Biochemist: What is the target, and where does the binder sit?

Structural biologist: It is a bacterial peptidase A2 domain-containing protein. The binder, a nanobody, is modelled against a site made of strands, a helix and nearby loops. Every structure and outcome here is computed, and none is measured.

Biochemist: The target sequence is: MLESRKFPFIERSNTSGVSSNMPYLPLTLTHKNRSIEVMALLDTGASVNVLPYEIGLQLGAIWEQQKVPIQLAGNLAHFHARGLILSATIAEFSPVLLAFAWTESREAPVILGHMNFFAEFDVCFYRADLAFEVHPRRK

The starting nanobody is: QLQLVESGGGLVQAGGSMRLSCAASGFTENSVLGWHRQAPGKQRELVAKIGRYFKLRDDSVKGRFTISRDNTKNTVYLQMNSLKVEDTAVYYCAAGLGAYSVELDYWGQGTQVTVSS

The two are predicted to dock like this:
């Protein structure tokens, strides 16, 4: 039997009162024995998952020990990035391993992209209802 | 102009609950807000912190404490349940300006929480 979980789009306001509703997915990232809860942006336009610099530091990752360079595009192209594998737990689903481009950007959101979040999960966006559903592919 | 003011501390019996509040004037939604505590004779330790896109709790309070924020009131909360005597400490509201700040450089004056058996 297929399992799925529905999540709301998240409304965020800036200091000028402008708000937007975006598909931020709550998940727990784990590196060895450290875990952090994040709100990650689901981005079908992203080739890879992206992890901001300071989140990797808080997970206890060591920059100098990551050997695989990754070139990011767009606004992040000016930052170095290195590959980092994390365990990810969403709701009550079984944990999966996600490969992140750990960027030296301190302002990037946590981004979930095609390699490899959308390879592990199917997602349905119901934008008019301000909701989305996540379905693990491994059951 | 940047100011952190804690409230809600006091005396509570073990097993009880308490909610701390911190008014975080001058900080933005992109700031990291959090709580540290210092028990007598101990070093300050992180209890929890919350950013726009993440939250983190120390393992010693996992399942018992919940951090939340209300951006319309510029206020961060610490809901403390199932309190133990070892939770007795001065609790400090703290903040960092970066979206994912590791170190929180701004501090309130603290509020005493005392858990009696």
């Amino acid at each position: 039997m297929l399992e799925s979980r529905k999540f709301p789009f998240i409304e965020r306001s800036n200091t000028s009162g402008v708000s937007s509703n975006m598909p931020y997915l709550p998940l727990t990232l784990t590196h060895k024995n450290r875990s952090i809860e994040v709100m990650a942006l689901l981005d079908t336009g992203a080739s890879v998952n992206v992890l901001p610099y300071e989140i990797g530091l808080q997970l206890g990752a060591i920059w100098e020990q990551q050997k695989v360079p990754i070139q990011l595009a767009g606004n992040l192209a000016h930052f170095h990035a290195r590959g980092l594998i994390l365990s990810a737990t969403i709701a009550e689903f079984s944990p999966v391993l996600l490969a992140f481009a750990w960027t030296e950007s301190r302002e990037a959101p946590v981004i979930l992209g095609h390699m490899n979040f959308f390879a592990e999960f199917d997602v349905c966006f119901y934008r008019a209802d301000l909701a989305f559903e996540v379905h693990p592919r491994r059951k | 102009q940047l100011q952190l003011v804690e409230s809600g501390g006091g005396l509570v019996q073990a097993g009880g609950s308490m909610r701390l509040s911190c008014a975080a004037s001058g900080f933005t939604e992109n700031s990291v807000l959090g709580w540290h505590r210092q028990a007598p004779g101990k070093q300050r330790e992180l209890v929890a912190k919350i950013g726009r896109y993440f939250k983190l709790r120390d393992d010693s309070v996992k399942g018992r404490f919940t951090i939340s924020r209300d951006n319309t009131k510029n206020t961060v909360y610490l809901q403390m349940n199932s309190l133990k005597v070892e939770d007795t400490a001065v609790y400090y509201c703290a903040a960092g300006l970066g979206a994912y700040s590791v170190e929180l450089d701004y501090w309130g004056q603290g509020t005493q929480v005392t858990v009696s058996s």

Numbering runs sequentially along each chain, without an antibody scheme. Does the nanobody with Y100→L + S101→N retain less affinity than the start?

Structural biologist: Yes, far less is predicted, so the start remains the current lead. In CDR3, Y100 rests against target P52 and I55, and its backbone hydrogen-bonds to Q58, while binder S101 only grazes that helix. The candidate has no reliable placement. Losing the ring may be responsible, but the pair cannot establish that.

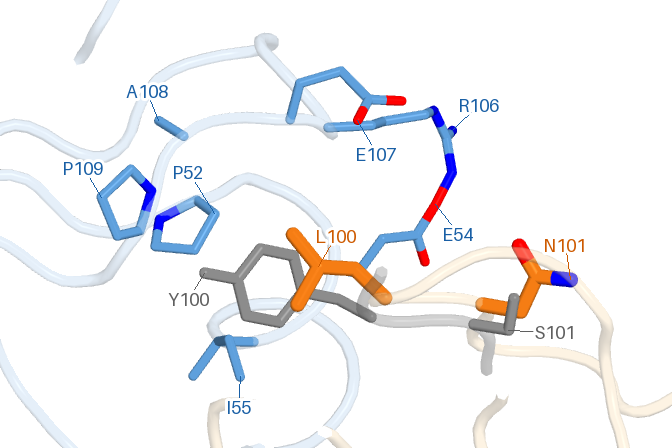
Y100→L + S101→N near target P52, E54 and I55, with old side chains gray, new ones orange and target residues blue. Dashes in these pictures mark polar contacts in a single prediction; the text goes by what most predictions agree on, which may be fewer bonds.

Biochemist: Is K55→N expected to keep, gain or lose binding?

Structural biologist: It is likely to lose a great deal. K55, in CDR2, lies against target E37 and shares a backbone hydrogen bond with it. Asparagine could in principle keep that bond, yet no convincing complex emerges, so the cause is unclear.

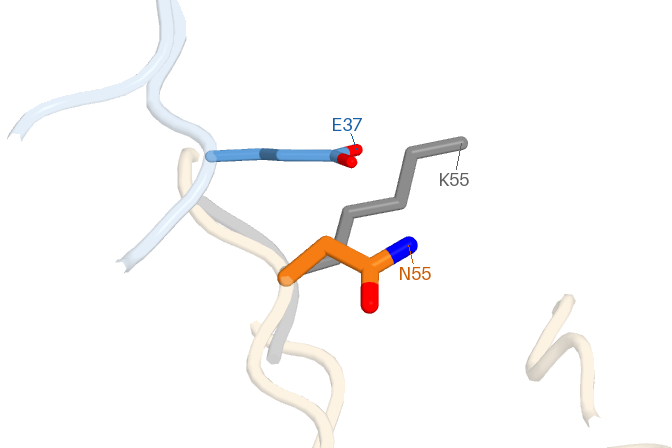
K55→N beside target E37.

Biochemist: Assess R57→Y: is it likely to gain or lose affinity?

Structural biologist: Likely to gain, and it becomes the current lead. Arginine forms a salt bridge with target E37, whereas tyrosine only brushes it. The contacts don't explain the gain, but the bridge appears dispensable.

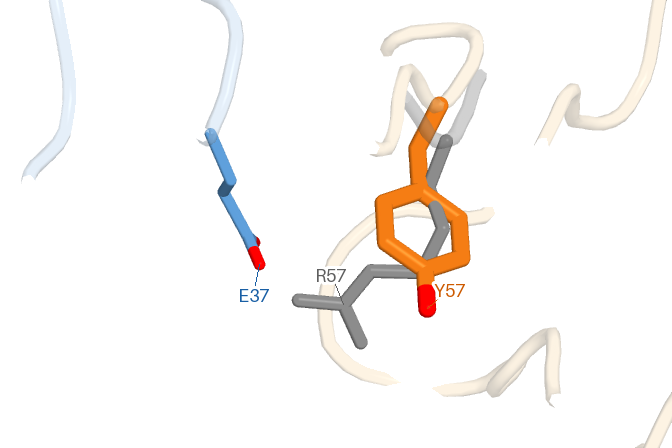
R57→Y beside target E37.

Biochemist: Rate R52→Y + F54→H: helps, hurts or neutral?

Structural biologist: It is predicted to hurt badly. Binder R52 sits near the like charge of target R12, while binder F54 nestles against target I36, V38 and I55. The candidate cannot be placed with confidence. Polar histidine may suit that hydrophobic patch poorly, outweighing any relief of repulsion, though neither mutation is isolated.

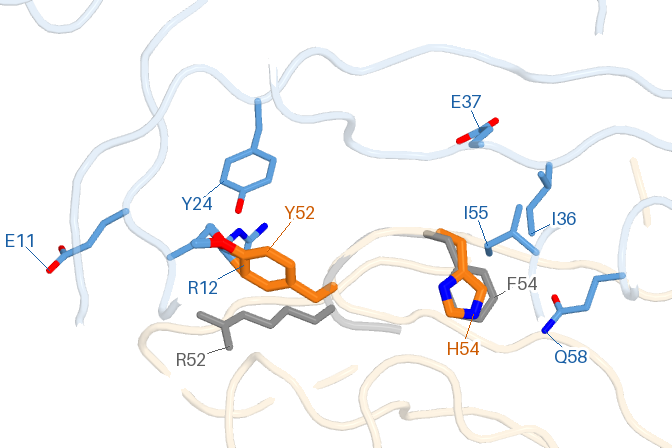
R52→Y + F54→H near target R12, Y24, I36 and I55.

Biochemist: Compare A99→K + V102→R with the current lead: which binds more tightly?

Structural biologist: The current lead, by a wide predicted margin. Binder A99 skims target R106 and E107, and binder V102 fits against target E54, L57 and Q58. With two long, positive side chains, the docking is uncertain. Either could be hard to accommodate despite the nearby glutamates.

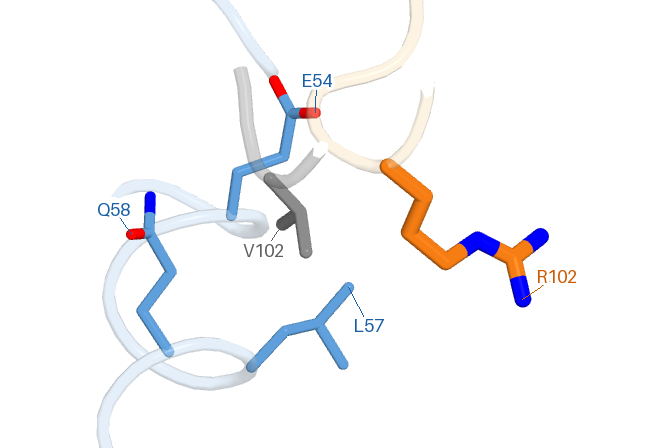
V102→R, laid onto the earlier design's pose, near target E54, L57 and Q58.

Biochemist: Does Y53→I + V102→T retain less affinity than the current lead?

Structural biologist: Yes, much less is expected. Binder Y53 lies against target R12, Y24 and M39, with a backbone hydrogen bond to M39. No dependable arrangement emerges for the candidate. Isoleucine removes a flat ring, and threonine puts a hydroxyl where valine meets target L57; either might spoil the packing.

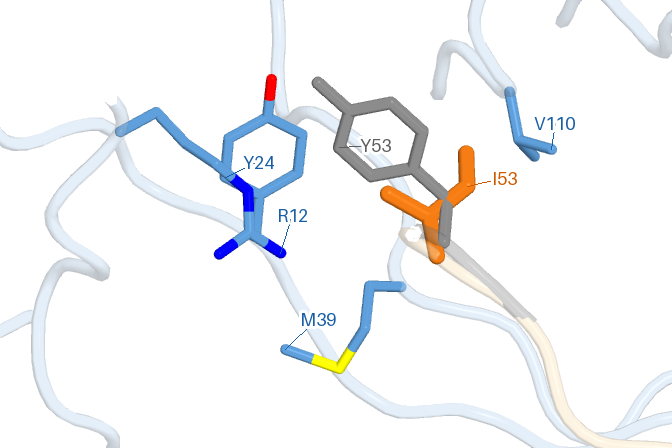
Y53→I near target R12, Y24, M39 and V110.

Biochemist: With Y57 now in the binder, should K55→N keep, gain or lose binding?

Structural biologist: Again, a large loss is predicted. Lysine's backbone pairs with target E37 in the current lead, while the candidate has no trustworthy fit. The changed background doesn't rescue asparagine.

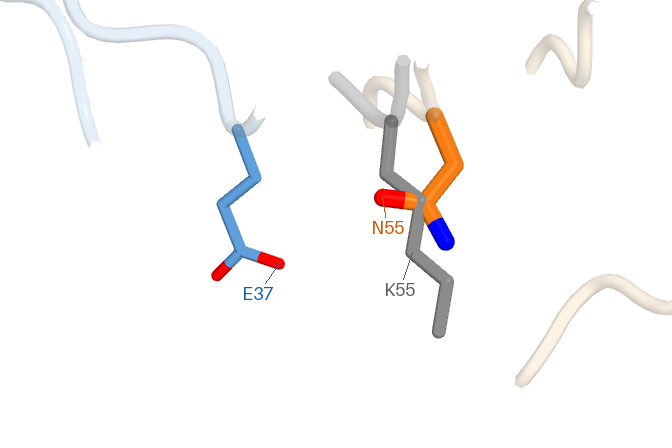
K55→N next to target E37.

Biochemist: Is E29→H likely to gain or lose affinity?

Structural biologist: Likely neither, and it isn't carried forward. E29, in CDR1, hardly reaches target S13, and histidine makes no lasting contact, so little seems to be at stake.

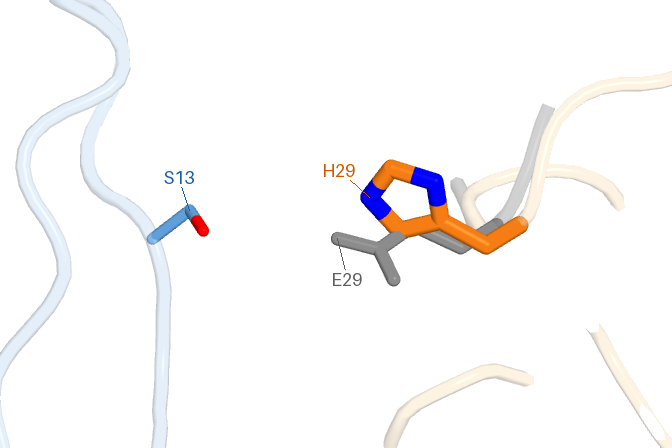
E29→H near target S13.

Biochemist: How does Y53→F + K55→S rate: helpful, harmful or neutral?

Structural biologist: Neutral in the prediction, so the current lead stays. Phenylalanine preserves the packing against target R12, Y24 and M39 and the backbone bond, suggesting tyrosine's hydroxyl is unnecessary here. Serine keeps the backbone bond to target E37 and adds another hydrogen bond to it. In this pairing, at least, lysine is replaceable.

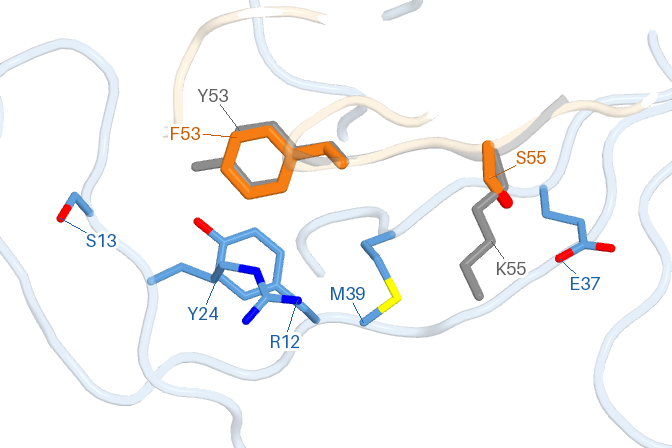
Y53→F + K55→S near target R12, Y24, E37 and M39.

Biochemist: Which binds more tightly, Y53→P or the current lead?

Structural biologist: The current lead is predicted to be far tighter. Proline has neither the aromatic ring that meets target Y24 nor a backbone NH, and it restricts the chain's shape. That could disrupt both the packing and the pairing with target M39, though the candidate's position is unresolved.

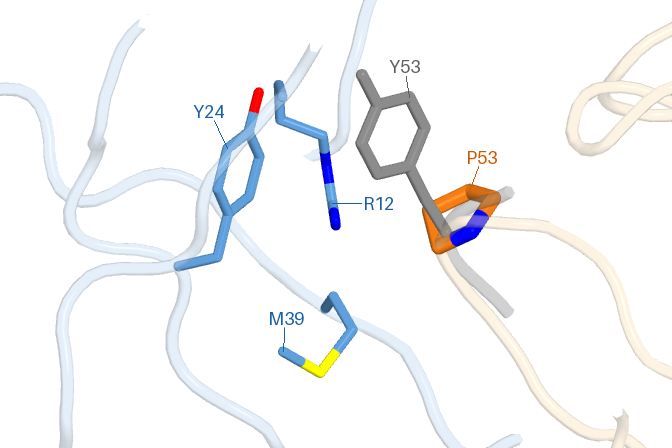
Y53→P near target R12, Y24 and M39.

Biochemist: Does F54→L retain less affinity?

Structural biologist: Yes, its computed affinity falls sharply, with no credible docking. Leucine is still hydrophobic, so greasiness alone seems insufficient against target I36, V38 and I55. The patch probably prefers phenylalanine's broad, nonpolar ring, which also fits the histidine candidate's result.

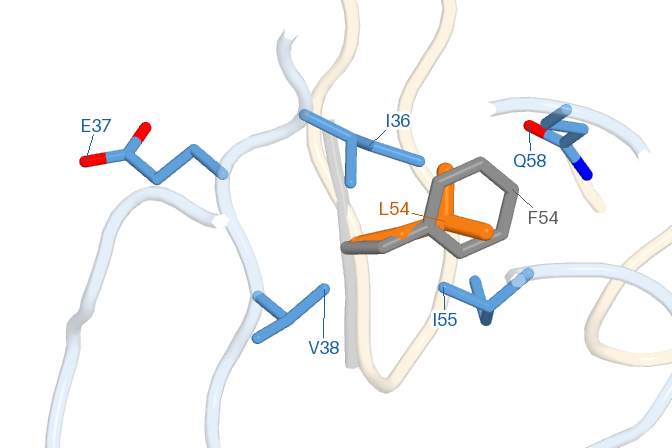
F54→L near target I36, V38 and I55.

Biochemist: Would you expect A99→W to keep, gain or lose binding?

Structural biologist: A gain is expected, and it joins R57→Y in the current lead. Where alanine only skims the target loop, tryptophan presses against its E107 and A108. That added surface plausibly helps, even though binder Y53 loses its packing with target M39.

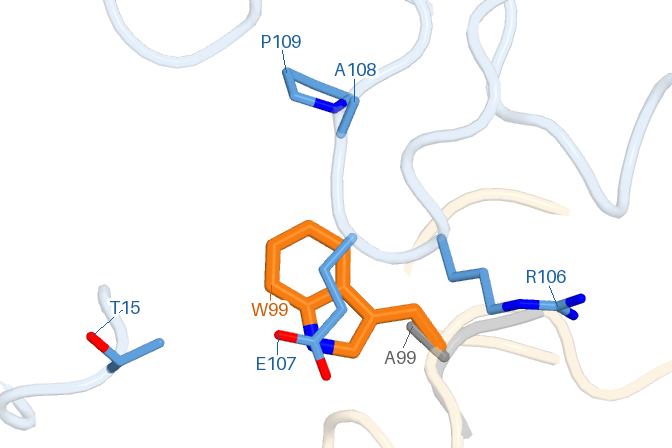
A99→W near target R106, E107, A108 and P109.

Biochemist: Assess Y100→F for a gain or loss of affinity.

Structural biologist: A large loss is predicted. Besides its helix contacts, binder Y100 now hydrogen-bonds through its side chain to the backbone of target A108. Phenylalanine lacks only the hydroxyl, yet finds no settled placement, suggesting that this bond matters.

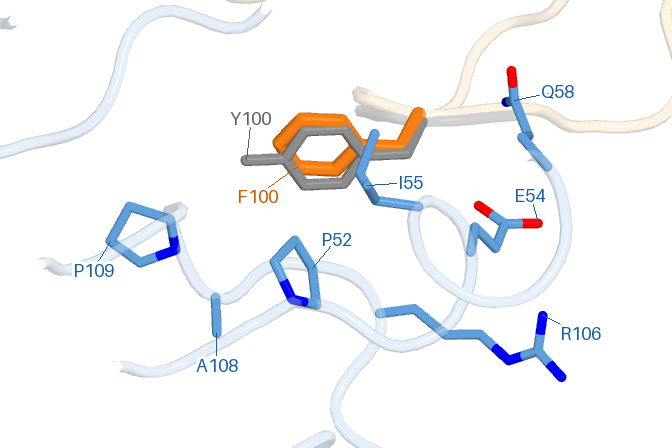
Y100→F near target P52, I55, Q58 and A108.

Biochemist: Does N30→D help, hurt or make no difference?

Structural biologist: It is modelled as neutral and isn't kept. Neither side chain at this CDR1 position touches the target consistently, which probably explains why the added charge matters little.

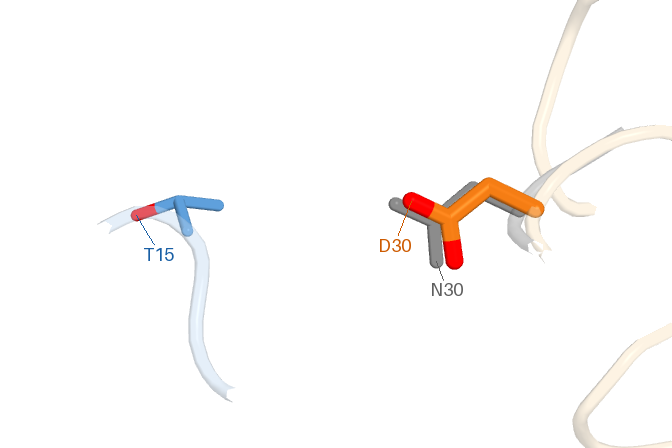
N30→D with target T15.

Biochemist: Compare W99→L + V102→I with the current lead: which binds more tightly?

Structural biologist: The candidate is predicted to, and both mutations are carried forward. Leucine keeps tryptophan's contact with target E107 but gives up A108. Isoleucine covers target E54, L57 and Q58 as valine does, without the backbone hydrogen bond to E54. Binder Y100 also gains packing against target E54, R106 and E107. CDR3 may settle more snugly overall, but neither mutation can take the credit alone.

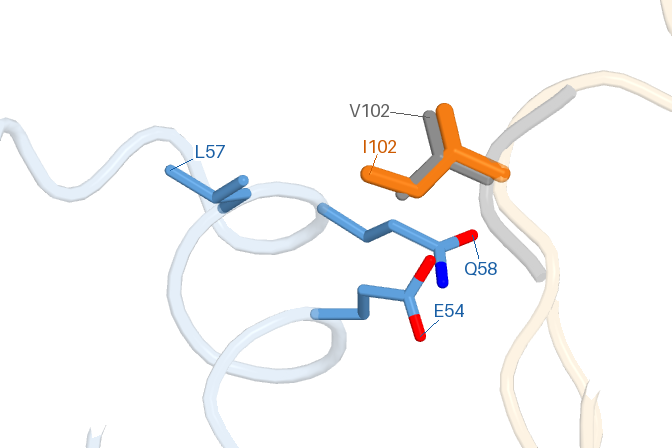
V102→I near target E54, L57 and Q58.

Biochemist: Does K55→E retain less affinity than the current lead?

Structural biologist: Yes, far less is predicted, so lysine stays. The backbone bond to target E37 survives, but glutamate brings a negative charge close to that acidic side chain. Repulsion is plausible here, although it cannot explain the result with neutral asparagine.

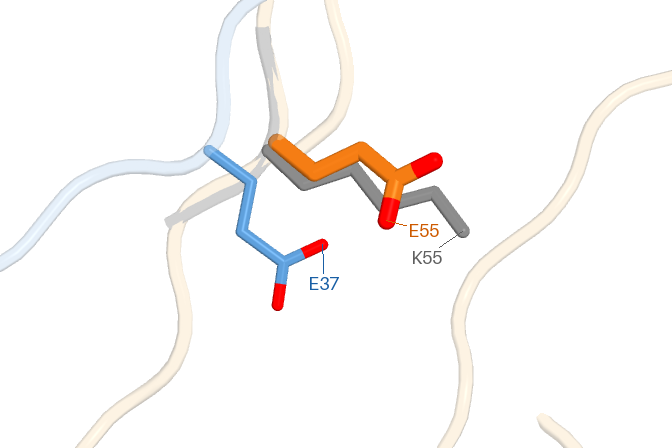
K55→E beside target E37.

Biochemist: Which design ranks best overall?

Structural biologist: The one carrying R57→Y + A99→L + V102→I, predicted to bind far better than the start, with a confidently modelled interface. Its sequence is: QLQLVESGGGLVQAGGSMRLSCAASGFTENSVLGWHRQAPGKQRELVAKIGRYFKLYDDSVKGRFTISRDNTKNTVYLQMNSLKVEDTAVYYCAAGLGLYSIELDYWGQGTQVTVSS

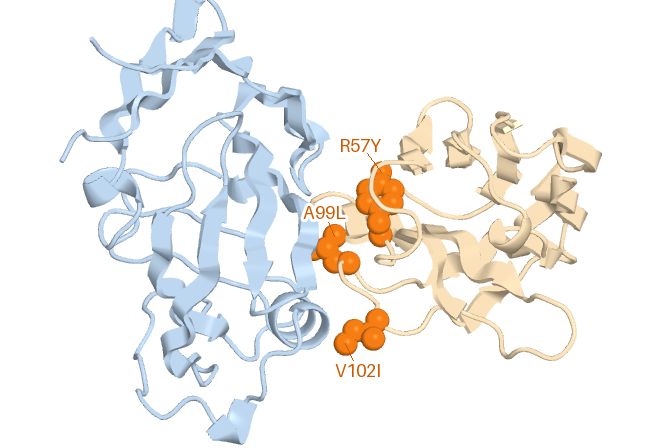
The whole final complex, with the target pale blue, the binder pale orange and side chains that differ from the start as orange spheres.

Biochemist: So what does this target want from a binder?

Structural biologist: The predictions favor an interface carried by CDR2 and CDR3, with the CDR1 mutations making little difference. In CDR2, binder positions 53 and 55 pair their backbones with target M39 and E37. An aromatic ring is favored at 53, and phenylalanine at 54 against target I36 and I55. Lysine suits binder position 55, as does serine alongside F53, and tyrosine outranks arginine at 57.

In CDR3, they favor tyrosine at 100, its ring between the target's helix and loop and its hydroxyl reaching target A108. Hydrophobic side chains suit binder positions 99 and 102, with leucine plus isoleucine the best pairing seen.

They argue against proline at binder position 53, leucine at 54, asparagine or glutamate at 55, and removing the hydroxyl at 100. Charged or polar residues at 99 and 102 also look unfavorable, though that evidence comes only from paired mutations.